The target was a response regulator receiver domain-containing protein from Rhodospirillales.

Target sequence: MNVLIVEDEPLIAASVEDALSGAGINTRSAANAAEALALAERTRFDLALLDVRLGYGESGLMLAEMLLESHAVPTLLLTGLSELPDHVGSFVLGVLHKPFSGADVVAAVHAVRRVVAGQAVEQQPLNLTFYGGRRRDQQDVPAFMALA

Starting minibinder sequence: SEALDIPEALKRLFTYIARRPEVVARSNVRMLRSYIEEAERASREYPGDPEVRRAAREAIEVLERLIAAKQ

The two are predicted to dock like this:
Amino acid sequence: MNVLIVEDEPLIAASVEDALSGAGINTRSAANAAEALALAERTRFDLALLDVRLGYGESGLMLAEMLLESHAVPTLLLTGLSELPDHVGSFVLGVLHKPFSGADVVAAVHAVRRVVAGQAVEQQPLNLTFYGGRRRDQQDVPAFMALA
Amino acid sequence: SEALDIPEALKRLFTYIARRPEVVARSNVRMLRSYIEEAERASREYPGDPEVRRAAREAIEVLERLIAAKQ
């Protein structure tokens, strides 16, 4: 499994890299949208972890849409809080809310693996929320995956 | 140690904004302004690349129209 990390804070990016590497997950990191797009052109990724930034001119939401549309890379957002646009669930899997541990990131990636495979998620971090259309069971799925 | 084609990625980013205003319009005004800041930064960082500068300018024009429409 190859994971793209998009995070402009080097210490946060390194912390996420270390946690995922310790779980046997391959990672590449980009500090901005241009680097992420350039990496996605050269490497196939199964998931992007994308830090949403406000007010600094780098937007994670537009990048998430481009990664999905151009490279078929689904996204999990990393965010501190605040309201996100209602339509975000049409192009991202969900959100891992800050603060999060390395264990939270690893568990979130494993939960994404199950969701993408159409499997039930039995255990997930409390700070992980999947966007989704309603299902008849208790598991939410991202809206773009529920339309299959 | 492979070099990334950052100017090409910037052109793709700004071209997407200019060609998909219906998708970009879903963002709030604060996010639309952050896209303008990125385009302005890219023009300053790559002053010798006319395609980056043109793509950035076209994106800014669309973004400004979207902001005006929300206000």
């Amino acid at each position: 499994m190859n994971v793209l990390i998009v995070e402009d804070e080097p210490l946060i990016a390194a912390s996420v890299e270390d946690a995922l590497s310790g779980a046997g997950i391959n990672t590449r990191s980009a500090a901005n949208a241009a680097e992420a797009l350039a990496l996605a052109e050269r490497t196939r990724f199964d998931l992007a972890l994308l830090d949403v930034r406000l007010g600094y001119g780098e937007s994670g939401l537009m990048l998430a849409e481009m990664l999905l549309e151009s490279h078929a890379v689904p996204t999990l957002l990393l965010t501190g809080l605040s309201e996100l646009p209602d339509h975000v669930g049409s192009f991202v899997l969900g959100v891992l809310h800050k603060p999060f541990s390395g264990a939270d990131v690893v568990a979130a990636v494993h939960a994404v693996r199950r969701v993408v495979a159409g499997q039930a998620v039995e255990q997930q971090p409390l700070n992980l929320t999947f966007y989704g259309g309603r299902r008849r069971d208790q598991q939410d799925v991202p809206a773009f995956m529920a339309l299959a | 140690s492979e070099a990334l084609d950052i100017p090409e990625a910037l052109k793709r980013l700004f071209t997407y904004i200019a060609r998909r205003p219906e998708v970009v319009a879903r963002s709030n005004v604060r996010m639309l302004r952050s896209y303008i800041e990125e385009a302005e930064r890219a023009s300053r960082e790559y002053p010798g690349d006319p395609e980056v500068r043109r793509a950035a300018r076209e994106a800014i024009e669309v973004l400004e129209r979207l902001i005006a429409a929300k206000q």

All structures, gains, losses and ties described here were estimated by computation, not measured.

The first mutant changed the binder's leucine 4 to serine and leucine 10 to isoleucine. Leu4, in the opening loop, lay against target Ala38 and Leu39, while Leu10, in helix 1, covered target Ala34. The pair was computed to be strongly unfavorable, and no reliable binding mode emerged. Serine may have been too small and polar for that nonpolar patch, and β-branched isoleucine may have suited the helix less well.

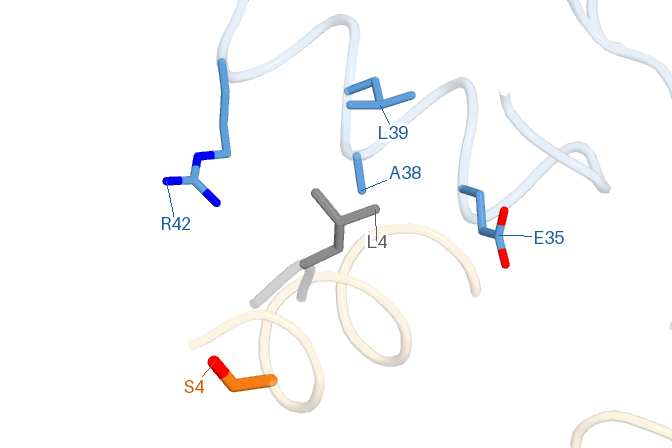
Leucine 4 to serine, overlaid on the earlier pose near target Ala38 and Leu39, with the old side chain gray, the new one orange and target residues blue. Dashes in these pictures mark polar contacts in a single prediction; the text follows the consensus of the predictions, so the two can differ.

Again from the starting design, leucine 13 went to glutamine and glutamate 38 to tyrosine. Leu13, in helix 1, rested on target Met62 and Met66; Glu38, in helix 3, sat against the like-charged target Glu58. The computed effect was highly unfavorable, leaving the binder's placement uncertain. An amide facing methionines plausibly cost more than any relief of charge repulsion returned.

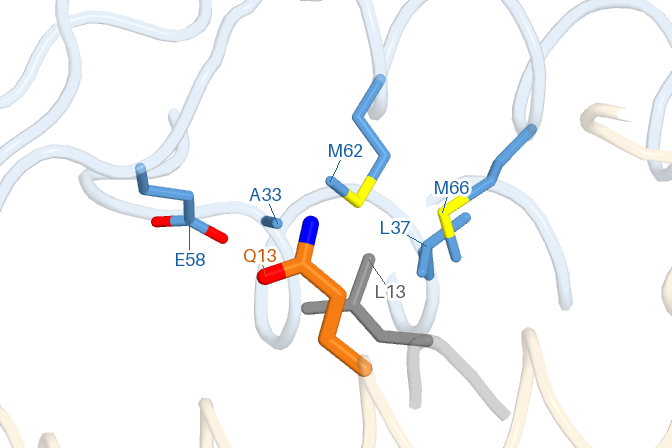
Leucine 13 to glutamine, with target Leu37, Met62 and Met66.

Next came leucine 4 to methionine, at the contact with target Ala38 and Leu39, and valine 23 to leucine, where helix 2 met target Glu65. This mutant was computed to be very unfavorable and had no dependable pose. Both substitutions kept nonpolar character, so shape may have mattered, but the contacts offered no clear explanation.

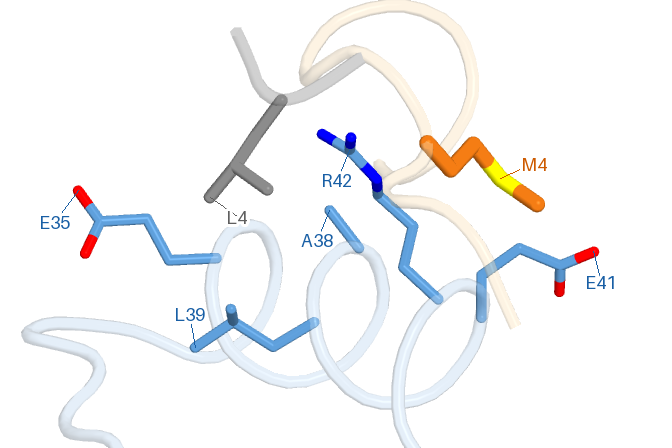
Leucine 4 to methionine, overlaid on the earlier pose beside target Ala38 and Leu39.

Glutamate 2 to glutamine was paired with serine 34 to proline. Glu2, in the opening loop, only grazed target Arg42, and Ser34, in helix 3, lay against target Gly57. The calculation was unfavorable, with no trustworthy complex. Proline lacks the backbone NH that a helix uses for hydrogen bonding, making it the likelier culprit.

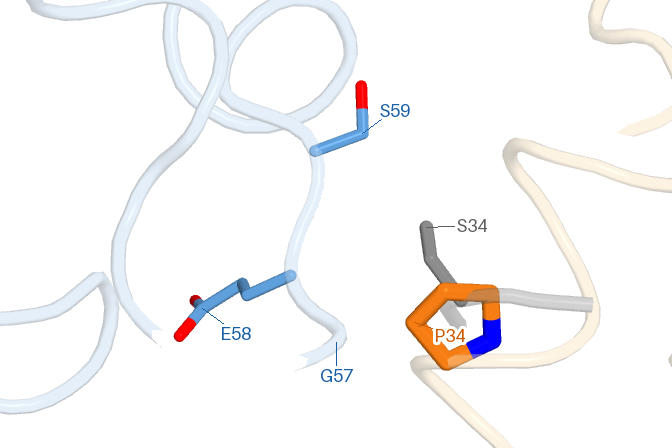
Serine 34 to proline, near target Gly57, Glu58 and Ser59.

Another mutant combined alanine 9 to proline with tyrosine 35 to methionine. Ala9, in helix 1, faced target Ala34 and Ala38, while Tyr35, in helix 3, covered target Ser59 and Met62. These substitutions were computed to be unfavorable, and the pose was unresolved. Proline could have distorted helix 1, and methionine lacked the ring's broad surface.

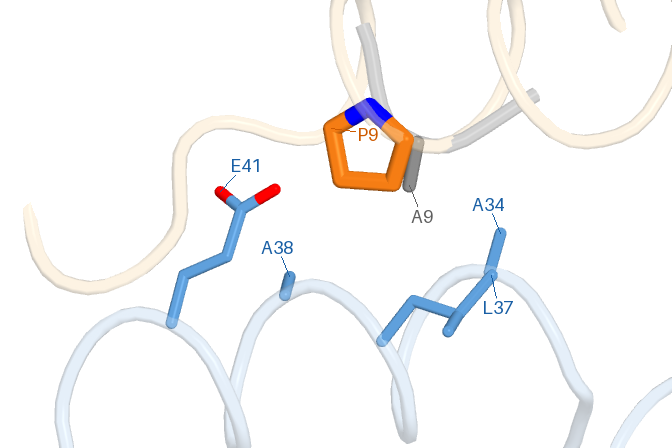
Alanine 9 to proline, facing target Ala34, Leu37 and Ala38.

Leucine 4 to glutamine then accompanied tyrosine 16 to valine. Leu4 touched target Ala38 and Leu39; Tyr16, in helix 1, lay across target Met62, Met66 and Glu69 and hydrogen-bonded to that glutamate. The estimate was unfavorable, and no convincing arrangement was found. Valine probably lacked the reach to replace the ring and had no hydroxyl, while glutamine brought polarity to a nonpolar contact.

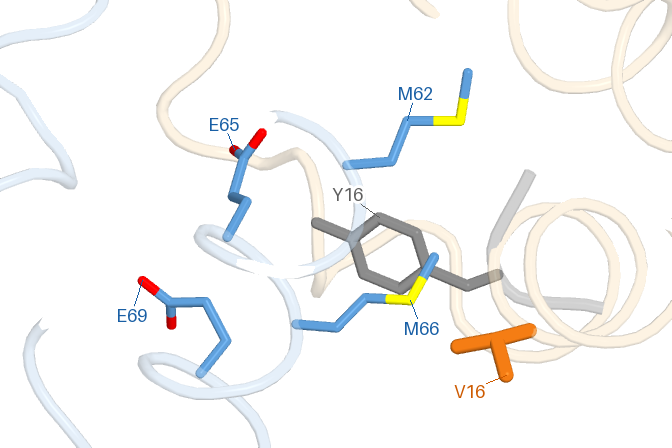
Tyrosine 16 to valine, with target Met62, Met66 and Glu69.

Arginine 12 to glutamine was tried with serine 27 to tyrosine. Arg12, in helix 1, formed a salt bridge with target Glu41 and a hydrogen bond with target His71. Ser27, in the loop after helix 2, had no lasting contact. The mutant was computed to be strongly favorable and replaced the starting design as the incumbent, the best design so far. Tyr27 nestled against target Leu61, Met62, Pro85 and His87 and hydrogen-bonded to Glu65, whereas Gln12 only brushed target Leu37, Glu41 and Met66. The binder's Val24 also reached target Met62 as Leu13 left it. The likely gain came from an aromatic ring covering nonpolar surface with its hydroxyl satisfied, although the substitutions were not separated.

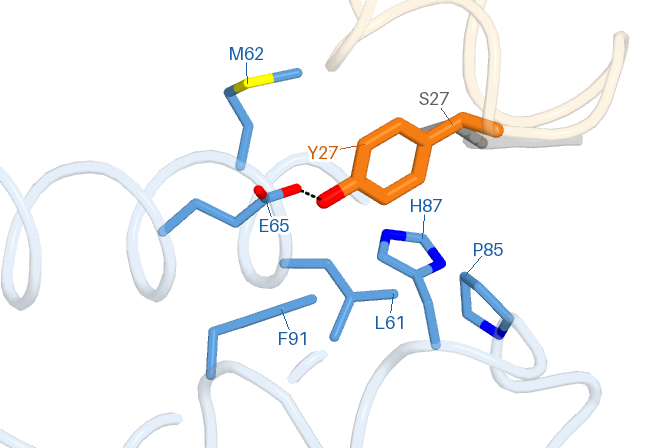
Serine 27 to tyrosine, among target Leu61, Met62, Glu65, Pro85 and His87.

On that background, alanine 9 became glycine and glutamate 38 became threonine. Ala9 lay against target Ala34 and Ala38, and Glu38 in this model hydrogen-bonded to target Ser59. The computed result was favorable, so both substitutions joined Gln12 and Tyr27 in the incumbent. Gly9 and Thr38 touched the target only lightly, but Gln12 now settled against target Leu37 and hydrogen-bonded to its backbone. Some packing was lost, including that of Tyr27 with target Pro85, and the binder's Glu8 neared the like-charged target Glu41. Losing a methyl group may have let helix 1 reseat, or removing a charge near target Glu58 may have helped.

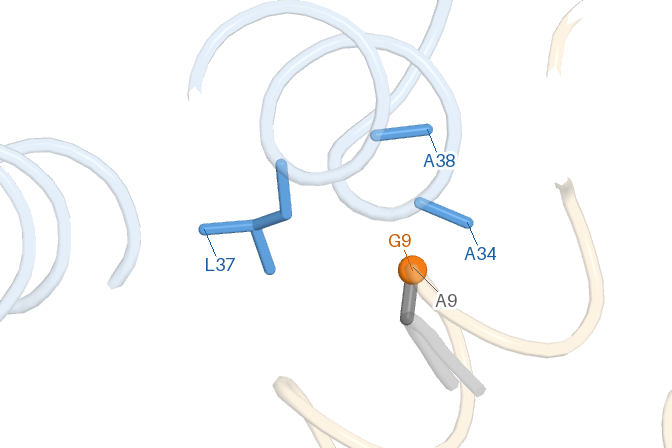
Alanine 9 to glycine, facing target Ala34, Leu37 and Ala38.

The next substitutions were valine 23 to isoleucine and arginine 41 to phenylalanine. Val23 skimmed target Glu65, and Arg41, in helix 3, leaned on target Tyr56. Together they were computed to be unfavorable. Ile23 made only glancing contact with target Glu65 and Glu69, and Phe41 found no stable partner. The lost Tyr56 contact was a plausible cause, since arginine's long, charged side chain suits an aromatic face.

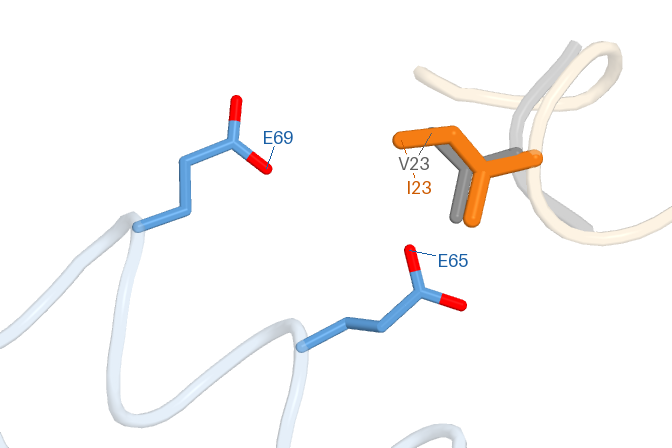
Valine 23 to isoleucine, near target Glu65 and Glu69.

Leucine 13 to asparagine was combined with tyrosine 27 to tryptophan. Leu13 rested on target Met66. Tyr27 covered target Leu61 and Met62, with hydrogen bonds to the Met62 backbone and to Glu65. The prediction was sharply unfavorable, without a credible pose. Asparagine presumably matched methionine poorly, and the bulkier tryptophan could not be expected to reproduce tyrosine's hydrogen-bond geometry.

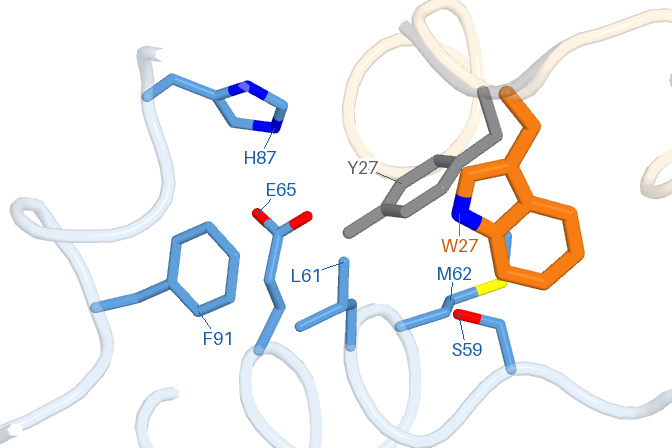
Tyrosine 27 to tryptophan, overlaid on the earlier pose by target Leu61, Met62 and Glu65.

Glycine 9 to alanine and tyrosine 27 to serine restored two starting residues. Gly9 lightly touched target Ala34, Leu37 and Ala38, while Tyr27 engaged target Leu61, Met62 and Glu65. This was computed to be heavily unfavorable, and the binder lost its well-defined placement. Because Ala9 had been compatible with the earlier large gain, removal of the tyrosine was the more probable cause.

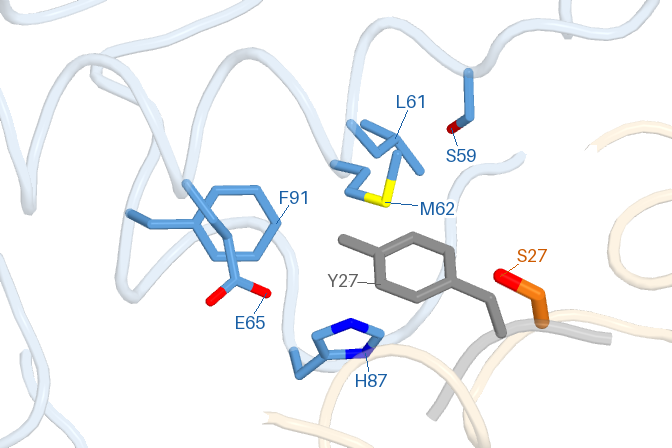
Tyrosine 27 to serine, with target Leu61, Met62 and Glu65.

A further mutant carried leucine 13 to isoleucine and arginine 26 to aspartate. Leu13 contacted target Met66; Arg26, in helix 2, formed a salt bridge with target Glu65 and lay against His87. The computed change was unfavorable by a wide margin. The pose shifted, Ile13 met target Ala33, Ser59 and Met62, Asp26 made no persistent contact, and Gln12 left target Leu37. Reversing the charge beside Glu65 probably hurt, and altered branching at position 13 may have contributed.

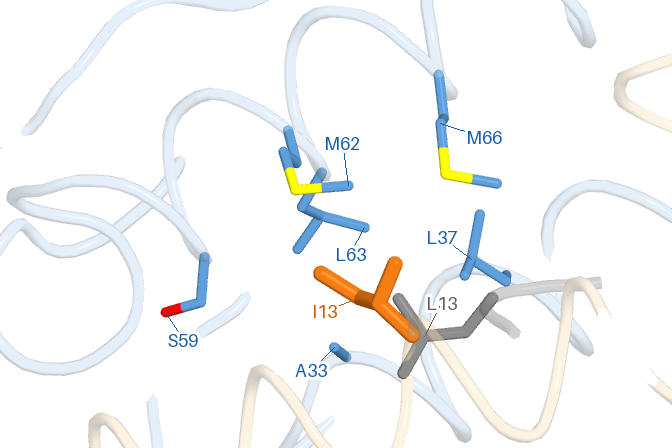
Leucine 13 to isoleucine, among target Ala33, Ser59, Met62 and Met66.

Tyrosine 16 to phenylalanine came with tyrosine 27 to aspartate. Tyr16 touched target Met66 and hydrogen-bonded to Glu69, and Tyr27 held its site at target Leu61, Met62 and Glu65. The mutant was computed to be unfavorable. Phe16 lay on target Met62 and Met66 without the hydrogen bond, and Asp27 merely grazed target Ser59. A new salt bridge from the binder's Arg20 to target Glu65 apparently could not offset the lost ring and hydroxyl groups.

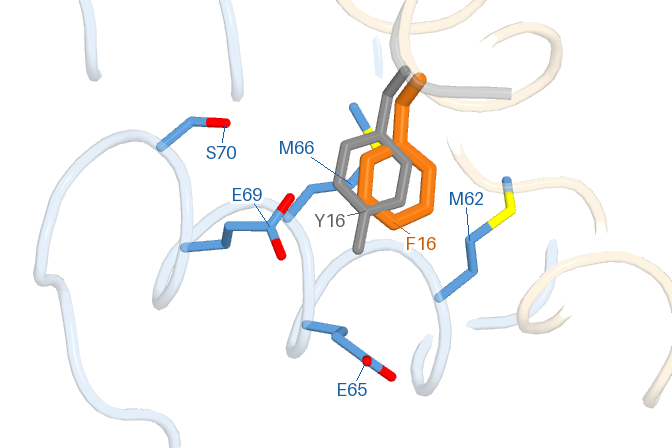
Tyrosine 16 to phenylalanine, with target Met62, Met66 and Glu69.

Leucine 4 to glutamate was then joined by arginine 41 to leucine. Leu4 sat against target Glu35, Ala38 and Leu39, and Arg41 against target Tyr56. Computation gave a strongly unfavorable result. The binder moved: Glu4 lost steady contact, Leu41 scarcely reached Tyr56, and Ile6 and Leu10 left target Glu35 and Ala34, respectively. A carboxylate was probably ill suited to a nonpolar patch bordered by an acid.

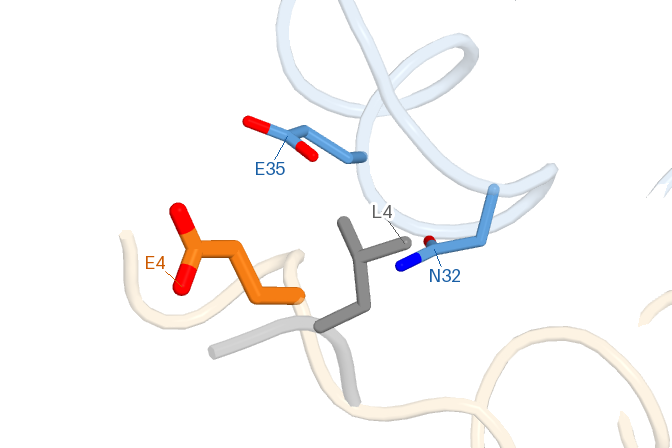
Leucine 4 to glutamate near target Asn32 and Glu35, with the old binder overlaid on the new pose.

Tyrosine 16 to valine returned, this time with valine 23 to arginine. Tyr16 engaged target Met66 and Glu69, while Val23 just reached target Glu65. The combination was computed to be severely unfavorable and yielded no reliable complex. Arginine might have paired with nearby glutamates, but any such benefit seemingly failed to make up for the missing tyrosine.

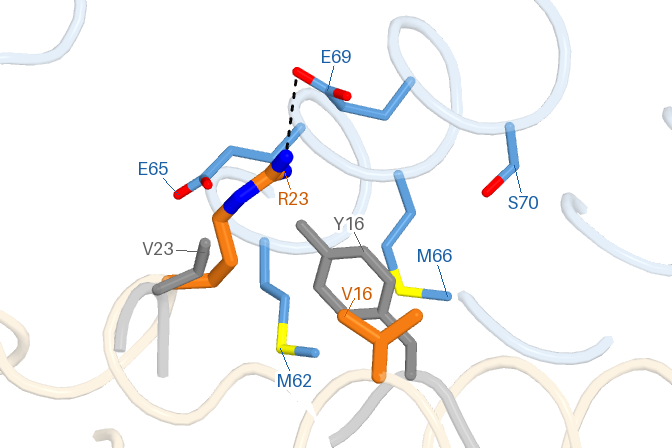
Tyrosine 16 to valine and valine 23 to arginine, near target Glu65, Met66 and Glu69.

Tyrosine 16 to phenylalanine was also tested with arginine 26 to phenylalanine. Tyr16 hydrogen-bonded to target Glu69 beside Met66, and Arg26 paired with target Glu65 beside His87. The computed outcome was unfavorable. Phe16 contacted target Met62, Glu65 and Met66, and Phe26 met target Pro85 and His87. Both polar links vanished, as did hydrogen bonds from Tyr27 to target Glu65 and from Ser34 to the target's Gly57 backbone. Nonpolar contact seemed a poor substitute along this acidic stretch.

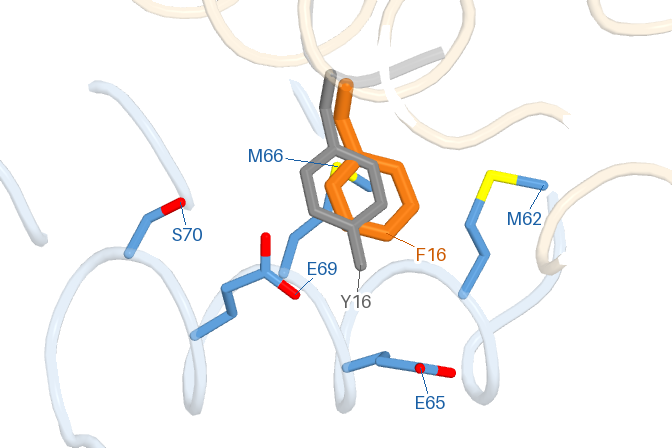
Tyrosine 16 to phenylalanine, beside target Met62, Glu65, Met66 and Glu69.

Aspartate 5 to phenylalanine was paired with leucine 10 to glutamine. Asp5, in the opening loop, formed a salt bridge with target Arg42, and Leu10 covered target Ala34. The pair was computed to be very unfavorable. In a displaced pose, Phe5 lay on target Asn32, Ala34 and Glu35, Gln10 hydrogen-bonded to the target's Tyr56 backbone, and Leu4 left target Glu35 and Leu39. The original ion pair and nonpolar contact had probably helped hold this end in register.

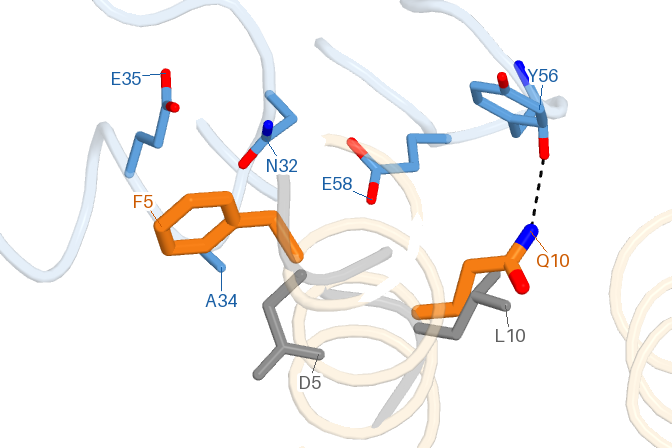
Aspartate 5 to phenylalanine and leucine 10 to glutamine near target Asn32, Ala34, Glu35 and Tyr56, with the old binder overlaid on the new pose.

In helix 3, methionine 31 went to phenylalanine and glutamate 40 to arginine. Met31 touched target Ser59, whereas Glu40 had no regular partner. The effect was computed to be neutral, and the incumbent stayed. Phe31 contacted target Glu58 and Ser59, Arg40 remained unengaged, and Tyr27 gained a hydrogen bond to the target's Leu61 backbone. These positions appeared tolerant of the changes.

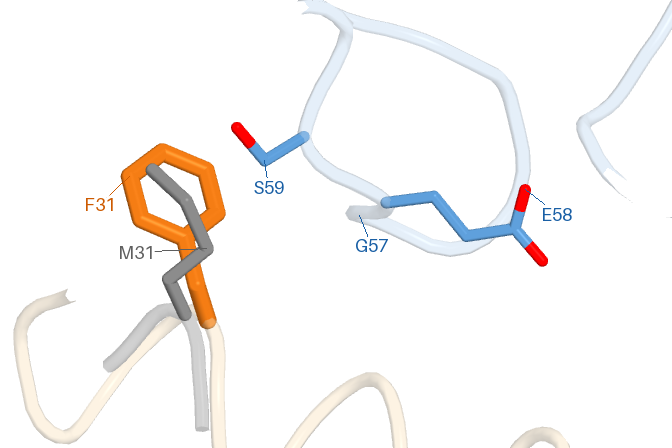
Methionine 31 to phenylalanine, near target Gly57, Glu58 and Ser59.

The best design overall carried Gly9, Gln12, Tyr27 and Thr38. It was computed to be far more favorable than the start, with a confidently predicted interface.

Final minibinder sequence: SEALDIPEGLKQLFTYIARRPEVVARYNVRMLRSYIETAERASREYPGDPEVRRAAREAIEVLERLIAAKQ

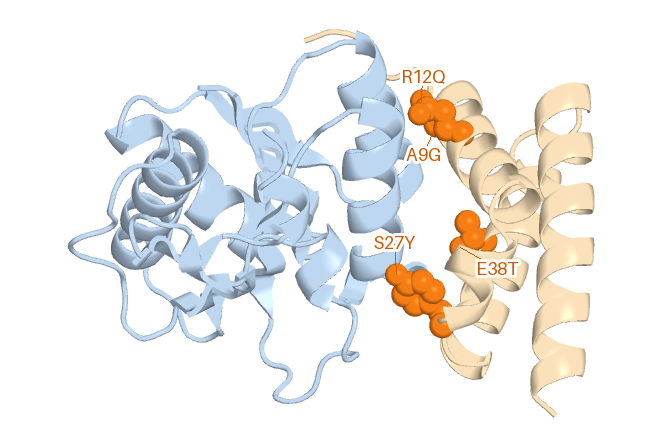
The final complex, with the target pale blue, the binder pale orange and side chains that differ from the start shown as orange spheres.

Because substitutions came in pairs, preferences at single positions remained inferences. The predictions favored binder side chains that combined nonpolar cover with a polar partner: Tyr27 at target Leu61, Met62 and Glu65, and Tyr16 at target Met66 and Glu69. They favored leucines at binder positions 4, 10 and 13, facing target Ala38 and Leu39, Ala34, and Met66, respectively. Complementary charge came from the binder's Arg26, Arg20 and Asp5, opposite target Glu65, Glu69 and Arg42 in turn. The preferred design also placed Gln12 by target Leu37, Tyr35 by target Ser59 and Met62, and Arg41 on target Tyr56, with a small residue at position 9 and an uncharged one at 38. The predictions argued against helical prolines, polar replacements for the leucines, acids at positions 26 and 27, and loss of the hydroxyl at 16 or 27. Even similar nonpolar replacements for Leu4 and Leu13 appeared only in disfavored mutants.